# Antibody variants at the surface of a DUF4115 domain-containing protein

The target, a DUF4115 domain-containing protein from Verrucomicrobiota, had this sequence: MALNRKLSPILRGRPIVKYEARPGQLSITFADGSCLVVRLAGEAPPFSGTGTVEKVLEAGDRFSLVLESGSRLELTLAEPGASVSLRDGRGQVEYLG

The starting binder was an antibody Fv: VH: QVQLVQSGAEVKKPGASVKVSCKASGYTFDQYMINWVRQAPRQGLEWMGMIILQFDNTRYAQKFKDRVTMTRDTSTSTVYMELSSLRSEDTAVYYCARFDIGGGGIRLAYWGQGTLVTVSS VL: DIVMTQTPLSLSVTPGQPASISCRSSESLRAGNSYDLLYWYLHKPGQPPQLLIYLVDNRFSGVPDRFSGSGSGTDFTLKISRVEAEDVGVYYCMQFKKLLSTFGGGTKVEIK

Modelled complex:
Amino acid sequence: MALNRKLSPILRGRPIVKYEARPGQLSITFADGSCLVVRLAGEAPPFSGTGTVEKVLEAGDRFSLVLESGSRLELTLAEPGASVSLRDGRGQVEYLG
Amino acid sequence: QVQLVQSGAEVKKPGASVKVSCKASGYTFDQYMINWVRQAPRQGLEWMGMIILQFDNTRYAQKFKDRVTMTRDTSTSTVYMELSSLRSEDTAVYYCARFDIGGGGIRLAYWGQGTLVTVSS
Amino acid sequence: DIVMTQTPLSLSVTPGQPASISCRSSESLRAGNSYDLLYWYLHKPGQPPQLLIYLVDNRFSGVPDRFSGSGSGTDFTLKISRVEAEDVGVYYCMQFKKLLSTFGGGTKVEIK
């Protein structure tokens, strides 16, 4: 998997405070109020902790959110390049991909 | 309307423990964090720790990590802070506070009324 | 833990005059390319603390526009453009980086 060079510096250092899984979608809220929404091909994996984002890795439809602890949240995107959005605490787009 | 109602004042002897409750009222489907902050007489505000309710996950300030326990009871919408091995310097007003994080950033801050804990011999 | 240093420790201000409070953190409060996780509170005697400013420069609901925040990284400032009698109390900066929080030591604001 390769480093997402655009999203990684945007998310690095943001602590996860909320994790909401719905059919085909995962929403992650960070401590600054920003929200990452990921459209999924499958179910969201369980996530029972919290952590601070270190980086994002991608390969095709695979998306990996790597935490500073070394833990990884592994996701399968519904559509590569068209499944990930990040909005800041005011709802403005910071990333689409 | 979100309200945080804390348990009443307590008087404790050195070496005892105290457990302060913080009851949230009103329904909310959003996840939130409950923080505990205290103020000793003639001192500043001191953050003790927090519980992230979705994960039942706690974070404690280094100063308190071996004496504090924060728990939740989702059936009663209540969180608890227990401080053990009390000393006279633990005499303080203890606050619970809710910080919601959602669209538009951290926009809501609700504080309980405070609970005076007095530690005296 | 991130150390938050406030200056001055106290201010005596003539009513209607400006006040400025400085807050410095031992490390950057920036979360990615987003906001610095820095907050300002006012604690009046006999009341719980109240939020004034969140994420450096955003006034909380109901906070008068004479309060403003600024800064980035490790250096932050709260300004009161015209101090009024109701502004008396102790002001605190607070950081919330990495889900561990610390308050500054406080700045007491009094009326001359």

The site spanned the target's strand V17–Y19 and loops around P15, D32, T50 and G89. Target residues carry no prefix, while H: and L: mark the antibody's heavy and light chains, each numbered sequentially. Initially, CDR-H2 lay against Y19, F47 and T50, CDR-H3 reached G89, and the light chain met the region from I10 to P15, along with D32 and R90.

All structures and binding outcomes came from computed predictions, not measurements. Each candidate was made from and compared with the current lead, at first the starting design.

## The heavy-chain loops and CDR-L1

The first candidate was H:R59N + L:A31Q. The arginine had only grazed T50, and the alanine had rested on R14. With both swapped in, the antibody was predicted to bind much like the current lead, which was kept. H:N59 made no lasting contact, while L:Q31 reached R14 and D32. Elsewhere, new hydrogen bonds to E94 and G89 may have offset the loss of the L:K98 salt bridge to E68.

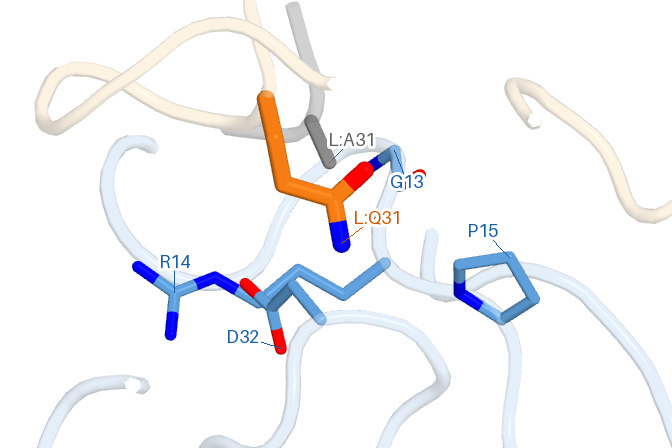
L:A31Q near R14, P15 and D32, with the old side chain in gray, the new one in orange and target residues in blue. Throughout, dashed lines are the polar contacts of just the one model drawn; the discussion ignores those that don't recur across predictions.

H:Q54D + H:G104D replaced a glutamine that lay against Y19 and hydrogen-bonded to its backbone, and a glycine that shared a backbone hydrogen bond with G89. The predicted effect on binding was negative. The complex could not be modelled reliably, but aspartate may have been too short to reach Y19, or unwelcome in a loop approaching the acidic D32 and D88.

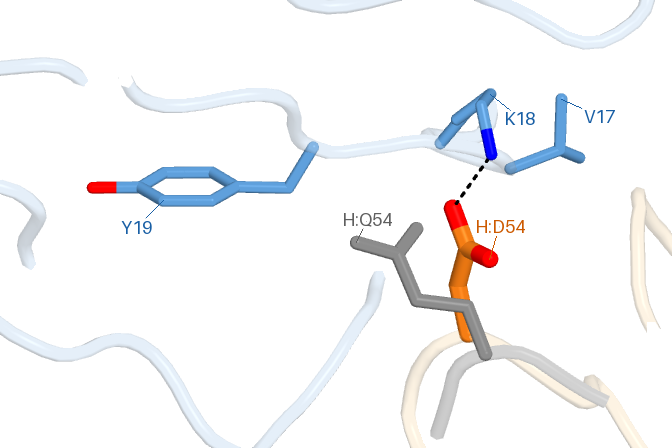
H:Q54D beside V17, K18 and Y19.

H:F99W enlarged a CDR-H3 residue that had no persistent contact with the target. Placed in the current lead, it seemed inconsequential for predicted binding. The tryptophan also failed to engage the target, which probably explained the result.

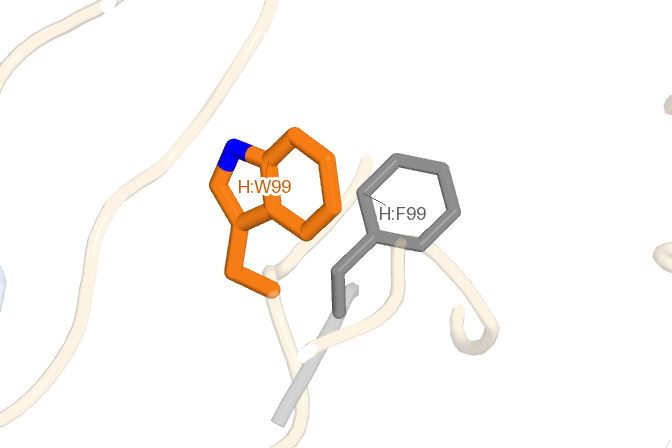
H:F99W, with no target residue close enough to be drawn.

H:I52Y + L:A31Y put tyrosines where isoleucine had touched T50 and alanine had touched R14. The antibody ended up a far weaker predicted binder. No dependable binding orientation emerged. One or both rings may have been too bulky for the available space.

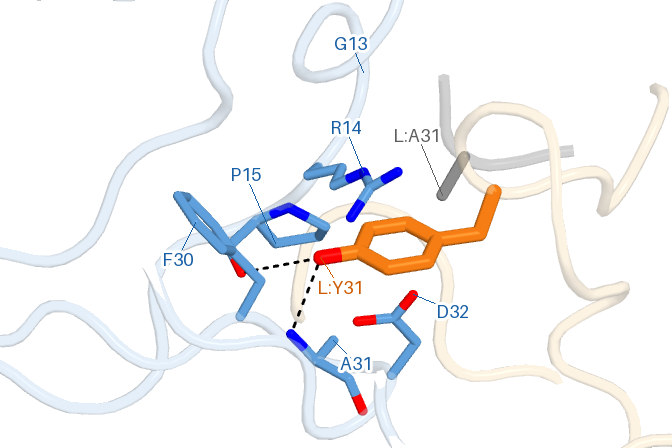
L:A31Y near the target's R14, P15, A31 and D32.

In H:F55L + H:G103N, the replaced phenylalanine had covered Y19, F47, G49 and T50, whereas the glycine had merely brushed G89. The computed effect on binding was neutral. H:L55 retained only Y19, H:N103 found no regular partner, and L:F96 came against the target's A31. The contacts did not clearly explain why the smaller footprint at H:55 was tolerated.

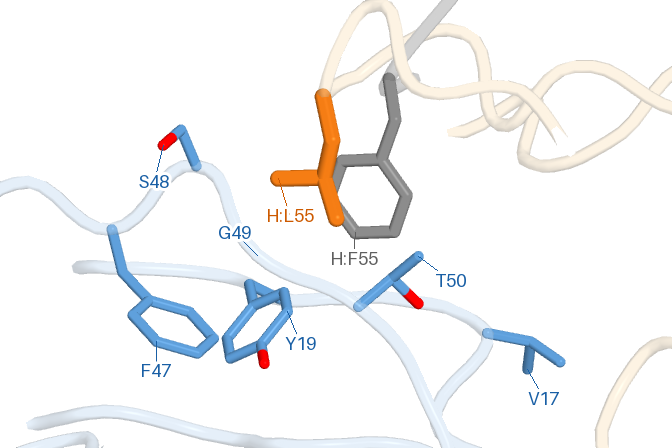
H:F55L with Y19, F47, G49 and T50.

H:I101F + L:G32R changed an isoleucine that skimmed V17, K18 and T29, and a glycine whose backbone hydrogen-bonded to that of R12. The pair appeared to make little difference to modelled binding. H:F101 settled against V17 and T29, and L:R32 still bonded to the R12 backbone. CDR-L1 lost packing against I10 and R14, however, so gains and losses may have cancelled.

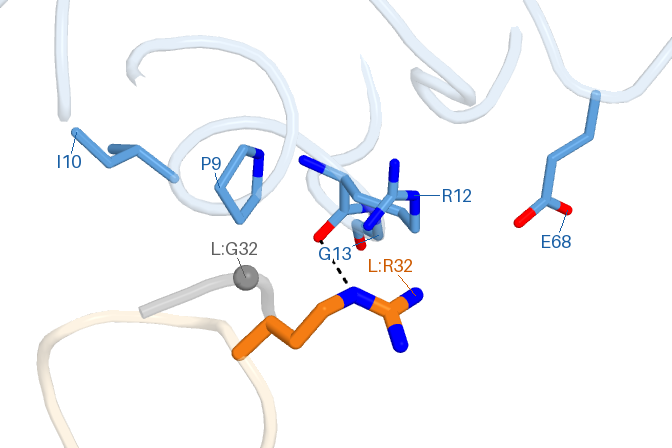
L:G32R near I10, R12, G13 and E68.

H:I52L moved the branch point of the CDR-H2 side chain resting on T50. With leucine swapped in, expected binding stayed level with the current lead. H:L52 touched V17 as well as T50, suggesting that either medium-sized aliphatic residue could serve here.

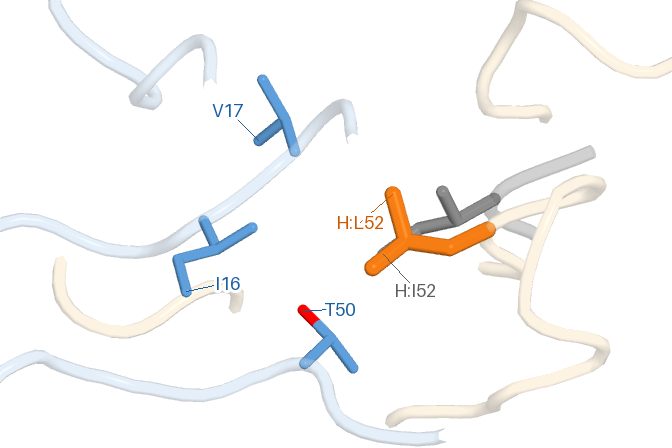
H:I52L beside I16, V17 and T50.

H:M33Y + H:F55Q replaced the methionine lying on V17 and the phenylalanine spanning Y19, F47, G49 and T50. The effect on predicted binding was negative, and the antibody's placement became uncertain. Crowding at V17 and a polar amide facing aromatic residues were both plausible causes, but could not be separated.

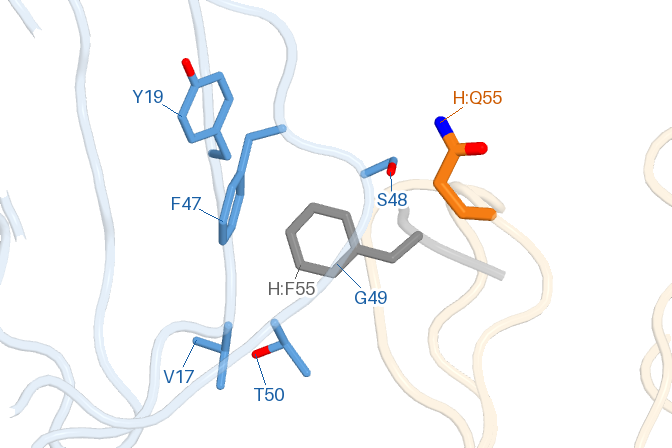
H:F55Q near Y19, F47 and T50, with the variant laid onto the earlier design's pose.

L:N33D + L:L55E introduced acidic side chains into CDR-L1 and CDR-L2. The asparagine had held I10 through packing and a backbone hydrogen bond, and the leucine had just reached D32. In the current lead, the pair seemed unfavorable to predicted binding. No trustworthy arrangement was obtained, so repulsion from acidic residues such as D32 remained a conjecture. The starting design was still the current lead.

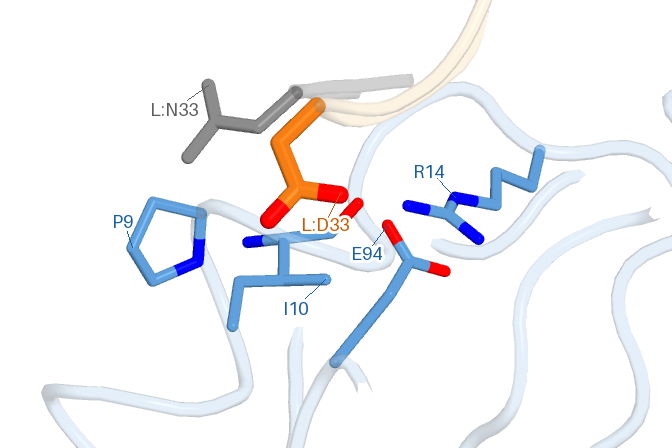
L:N33D near I10, R14 and E94, with the variant superimposed on the earlier design's pose.

## CDR-L3 and CDR-H3 at P15 and D32

L:K98P removed a lysine that formed a salt bridge with E68. With proline swapped in, the antibody became a stronger predicted binder, and this candidate took over as the current lead. L:P98 lay against P15. H:I52 and H:F55 gained contact with V17, and H:I101 with T29, while CDR-L1 gave up interactions with I10, R12 and R14. A compact nonpolar ring probably suited P15, and may also have stiffened CDR-L3.

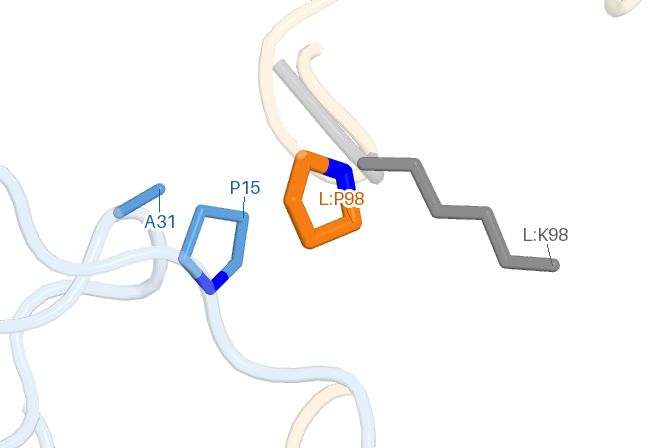
L:K98P beside the target's P15 and A31, with the old binder laid onto the new pose.

H:I106P changed a CDR-H3 residue that sat against D32, G33 and G89. The computed effect on binding was positive, and the change was carried forward. Proline kept D32 and G33, and L:S34 gained packing against D88. Since the contacts changed little, the benefit may have come from restraining a glycine-rich loop in a suitable shape.

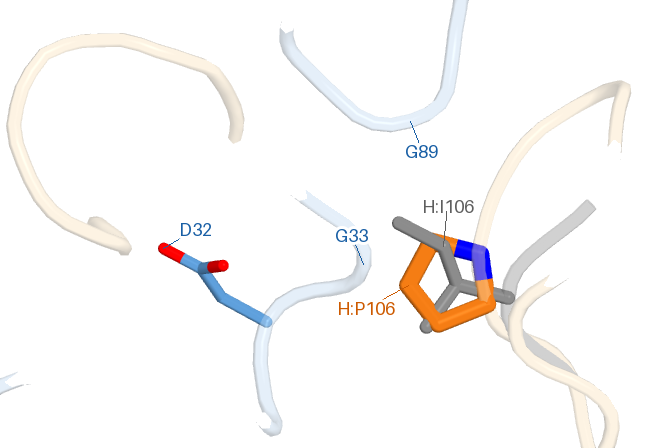
H:I106P with D32, G33 and G89.

## Around D32 and the D88–R90 loop

L:Y35E replaced a tyrosine that lay along D88, G89 and R90 and hydrogen-bonded to the backbones of D32 and G89. It seemed unfavorable to modelled binding and was not retained. The glutamate formed a salt bridge with R90, but lacked those hydrogen bonds and brought its charge close to D88. The ion pair apparently could not repay these costs.

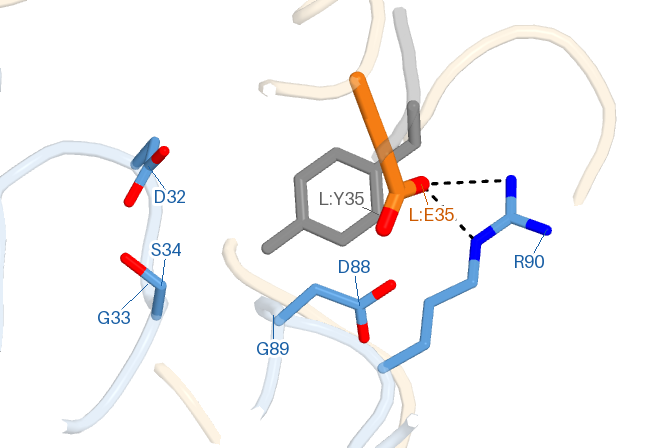
L:Y35E among D32, D88, G89 and R90.

H:F99W + L:N58D changed a phenylalanine still without a stable target contact and an asparagine at the fringe of R90. Swapping in both gave a stronger predicted binder, which became the current lead. L:D58 formed a salt bridge with R90, H:W99 met the target's A31 and G33, and H:D30 gained a salt bridge with K18. The earlier neutral result for H:F99W pointed toward the aspartate as the cause. However, tryptophan now reached the target in a background containing both prolines, so it may also have contributed.

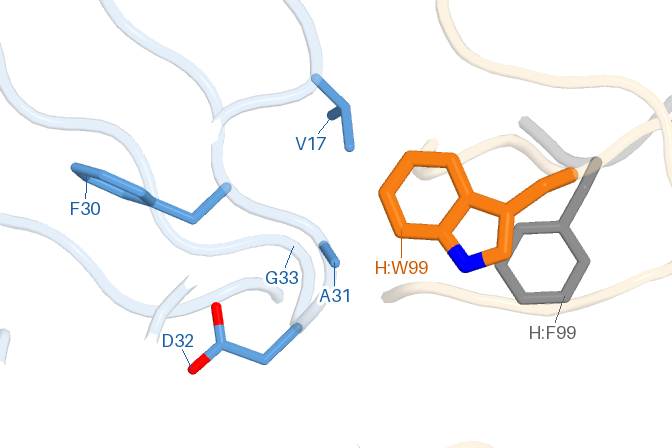
H:F99W near the target's V17, A31, D32 and G33.

L:S34R replaced a serine that touched and hydrogen-bonded to D88. The predicted effect on binding was neutral, and the serine stayed. Arginine extended across D88 and E94 and bonded to the V93 backbone. It formed no salt bridge with either acid, so it may simply have traded one hydrogen bond for another.

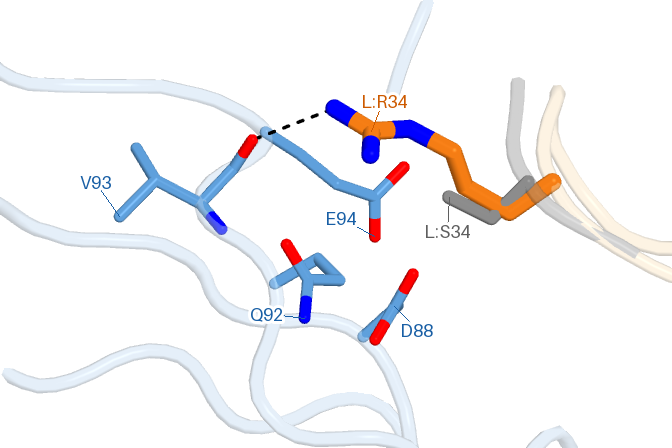
L:S34R beside D88, V93 and E94.

## CDR-H2 at V17, Y19 and the F47–T50 loop

H:I52S + H:Q54E changed the isoleucine now resting on V17 and the glutamine bonded to the Y19 backbone. Placed in the current lead, the pair appeared strongly unfavorable to predicted binding. H:S52 lost consistent contact, and H:E54 only skirted V17, K18 and Y19. Losing the nonpolar cover on V17, the hydrogen bond, or both could have been responsible. Unlike glutamine, a charged glutamate side chain cannot donate a hydrogen bond.

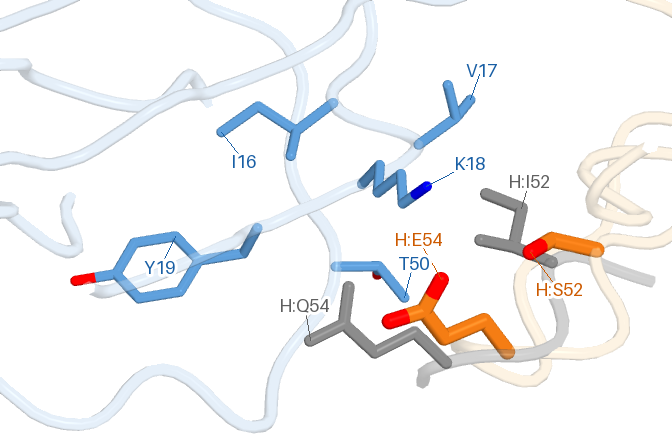
H:I52S + H:Q54E near V17, K18, Y19 and T50.

H:P106H replaced the proline lying on D32 and G33. With histidine swapped in, the antibody was expected to bind far more weakly, and its position on the target could not be established. Because both isoleucine and proline had been accommodated, the bulkier, polar ring probably fitted poorly, beyond any loss of loop rigidity.

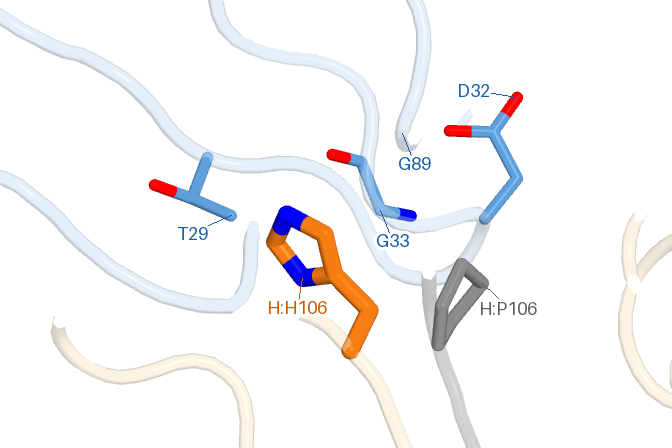
H:P106H with T29, D32, G33 and G89.

H:F55I changed the ring that by then covered I16, V17 and F47 through T50. The effect on computed binding was strongly negative. Isoleucine kept only T50, the antibody shifted, and CDR-H1 lost contacts with K18 and T29. Leucine had been tolerated in an earlier paired change, so an aromatic ring was not always required. Isoleucine's branching near the backbone may have fitted badly, or the current lead may have depended more on the ring.

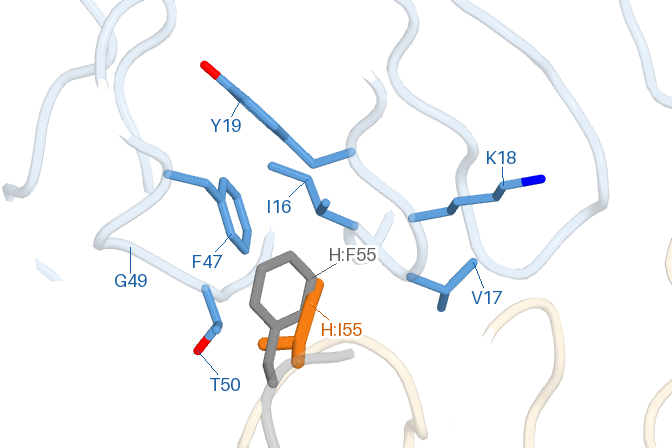
H:F55I near V17, Y19, F47 and T50.

## The interface as a whole

The best design carried H:F99W + H:I106P + L:N58D + L:K98P. Its interface was modelled with confidence, and its predicted binding was far better than that of the starting design.

Its sequence was: VH: QVQLVQSGAEVKKPGASVKVSCKASGYTFDQYMINWVRQAPRQGLEWMGMIILQFDNTRYAQKFKDRVTMTRDTSTSTVYMELSSLRSEDTAVYYCARWDIGGGGPRLAYWGQGTLVTVSS VL: DIVMTQTPLSLSVTPGQPASISCRSSESLRAGNSYDLLYWYLHKPGQPPQLLIYLVDDRFSGVPDRFSGSGSGTDFTLKISRVEAEDVGVYYCMQFKPLLSTFGGGTKVEIK

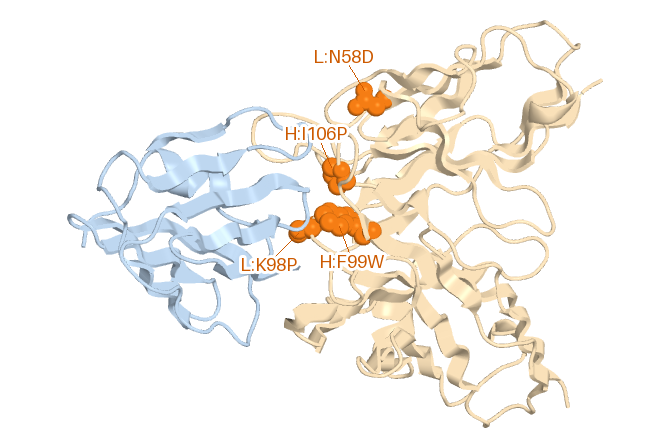
The final complex, with the target in pale blue, the binder in pale orange and side chains that differ from the start as orange spheres.

Over V17, Y19 and the F47–T50 loop, the predictions favored a mostly nonpolar surface: methionine at H:33, isoleucine or leucine at H:52 and phenylalanine at H:55, with glutamine at H:54 bonding to the Y19 backbone. They favored prolines at L:98 against P15 and at H:106 against D32 and G33, with room for H:W99 nearby. At the D88–R90 loop they preferred tyrosine at L:35. Acidic residues suited positions facing basic partners, with L:D57 and L:D58 at R90 and H:D30 at K18.

The predictions argued against isoleucine at H:55, histidine at H:106 and glutamate at L:35. On the less certain evidence of paired changes, they also discouraged acids at H:54, H:104, L:33 and L:55, tyrosines at H:33, H:52 and L:31, serine at H:52 and glutamine at H:55. Overall, they favored close nonpolar fit and preserved hydrogen bonds to the target's backbone, with salt bridges added where they displaced neither.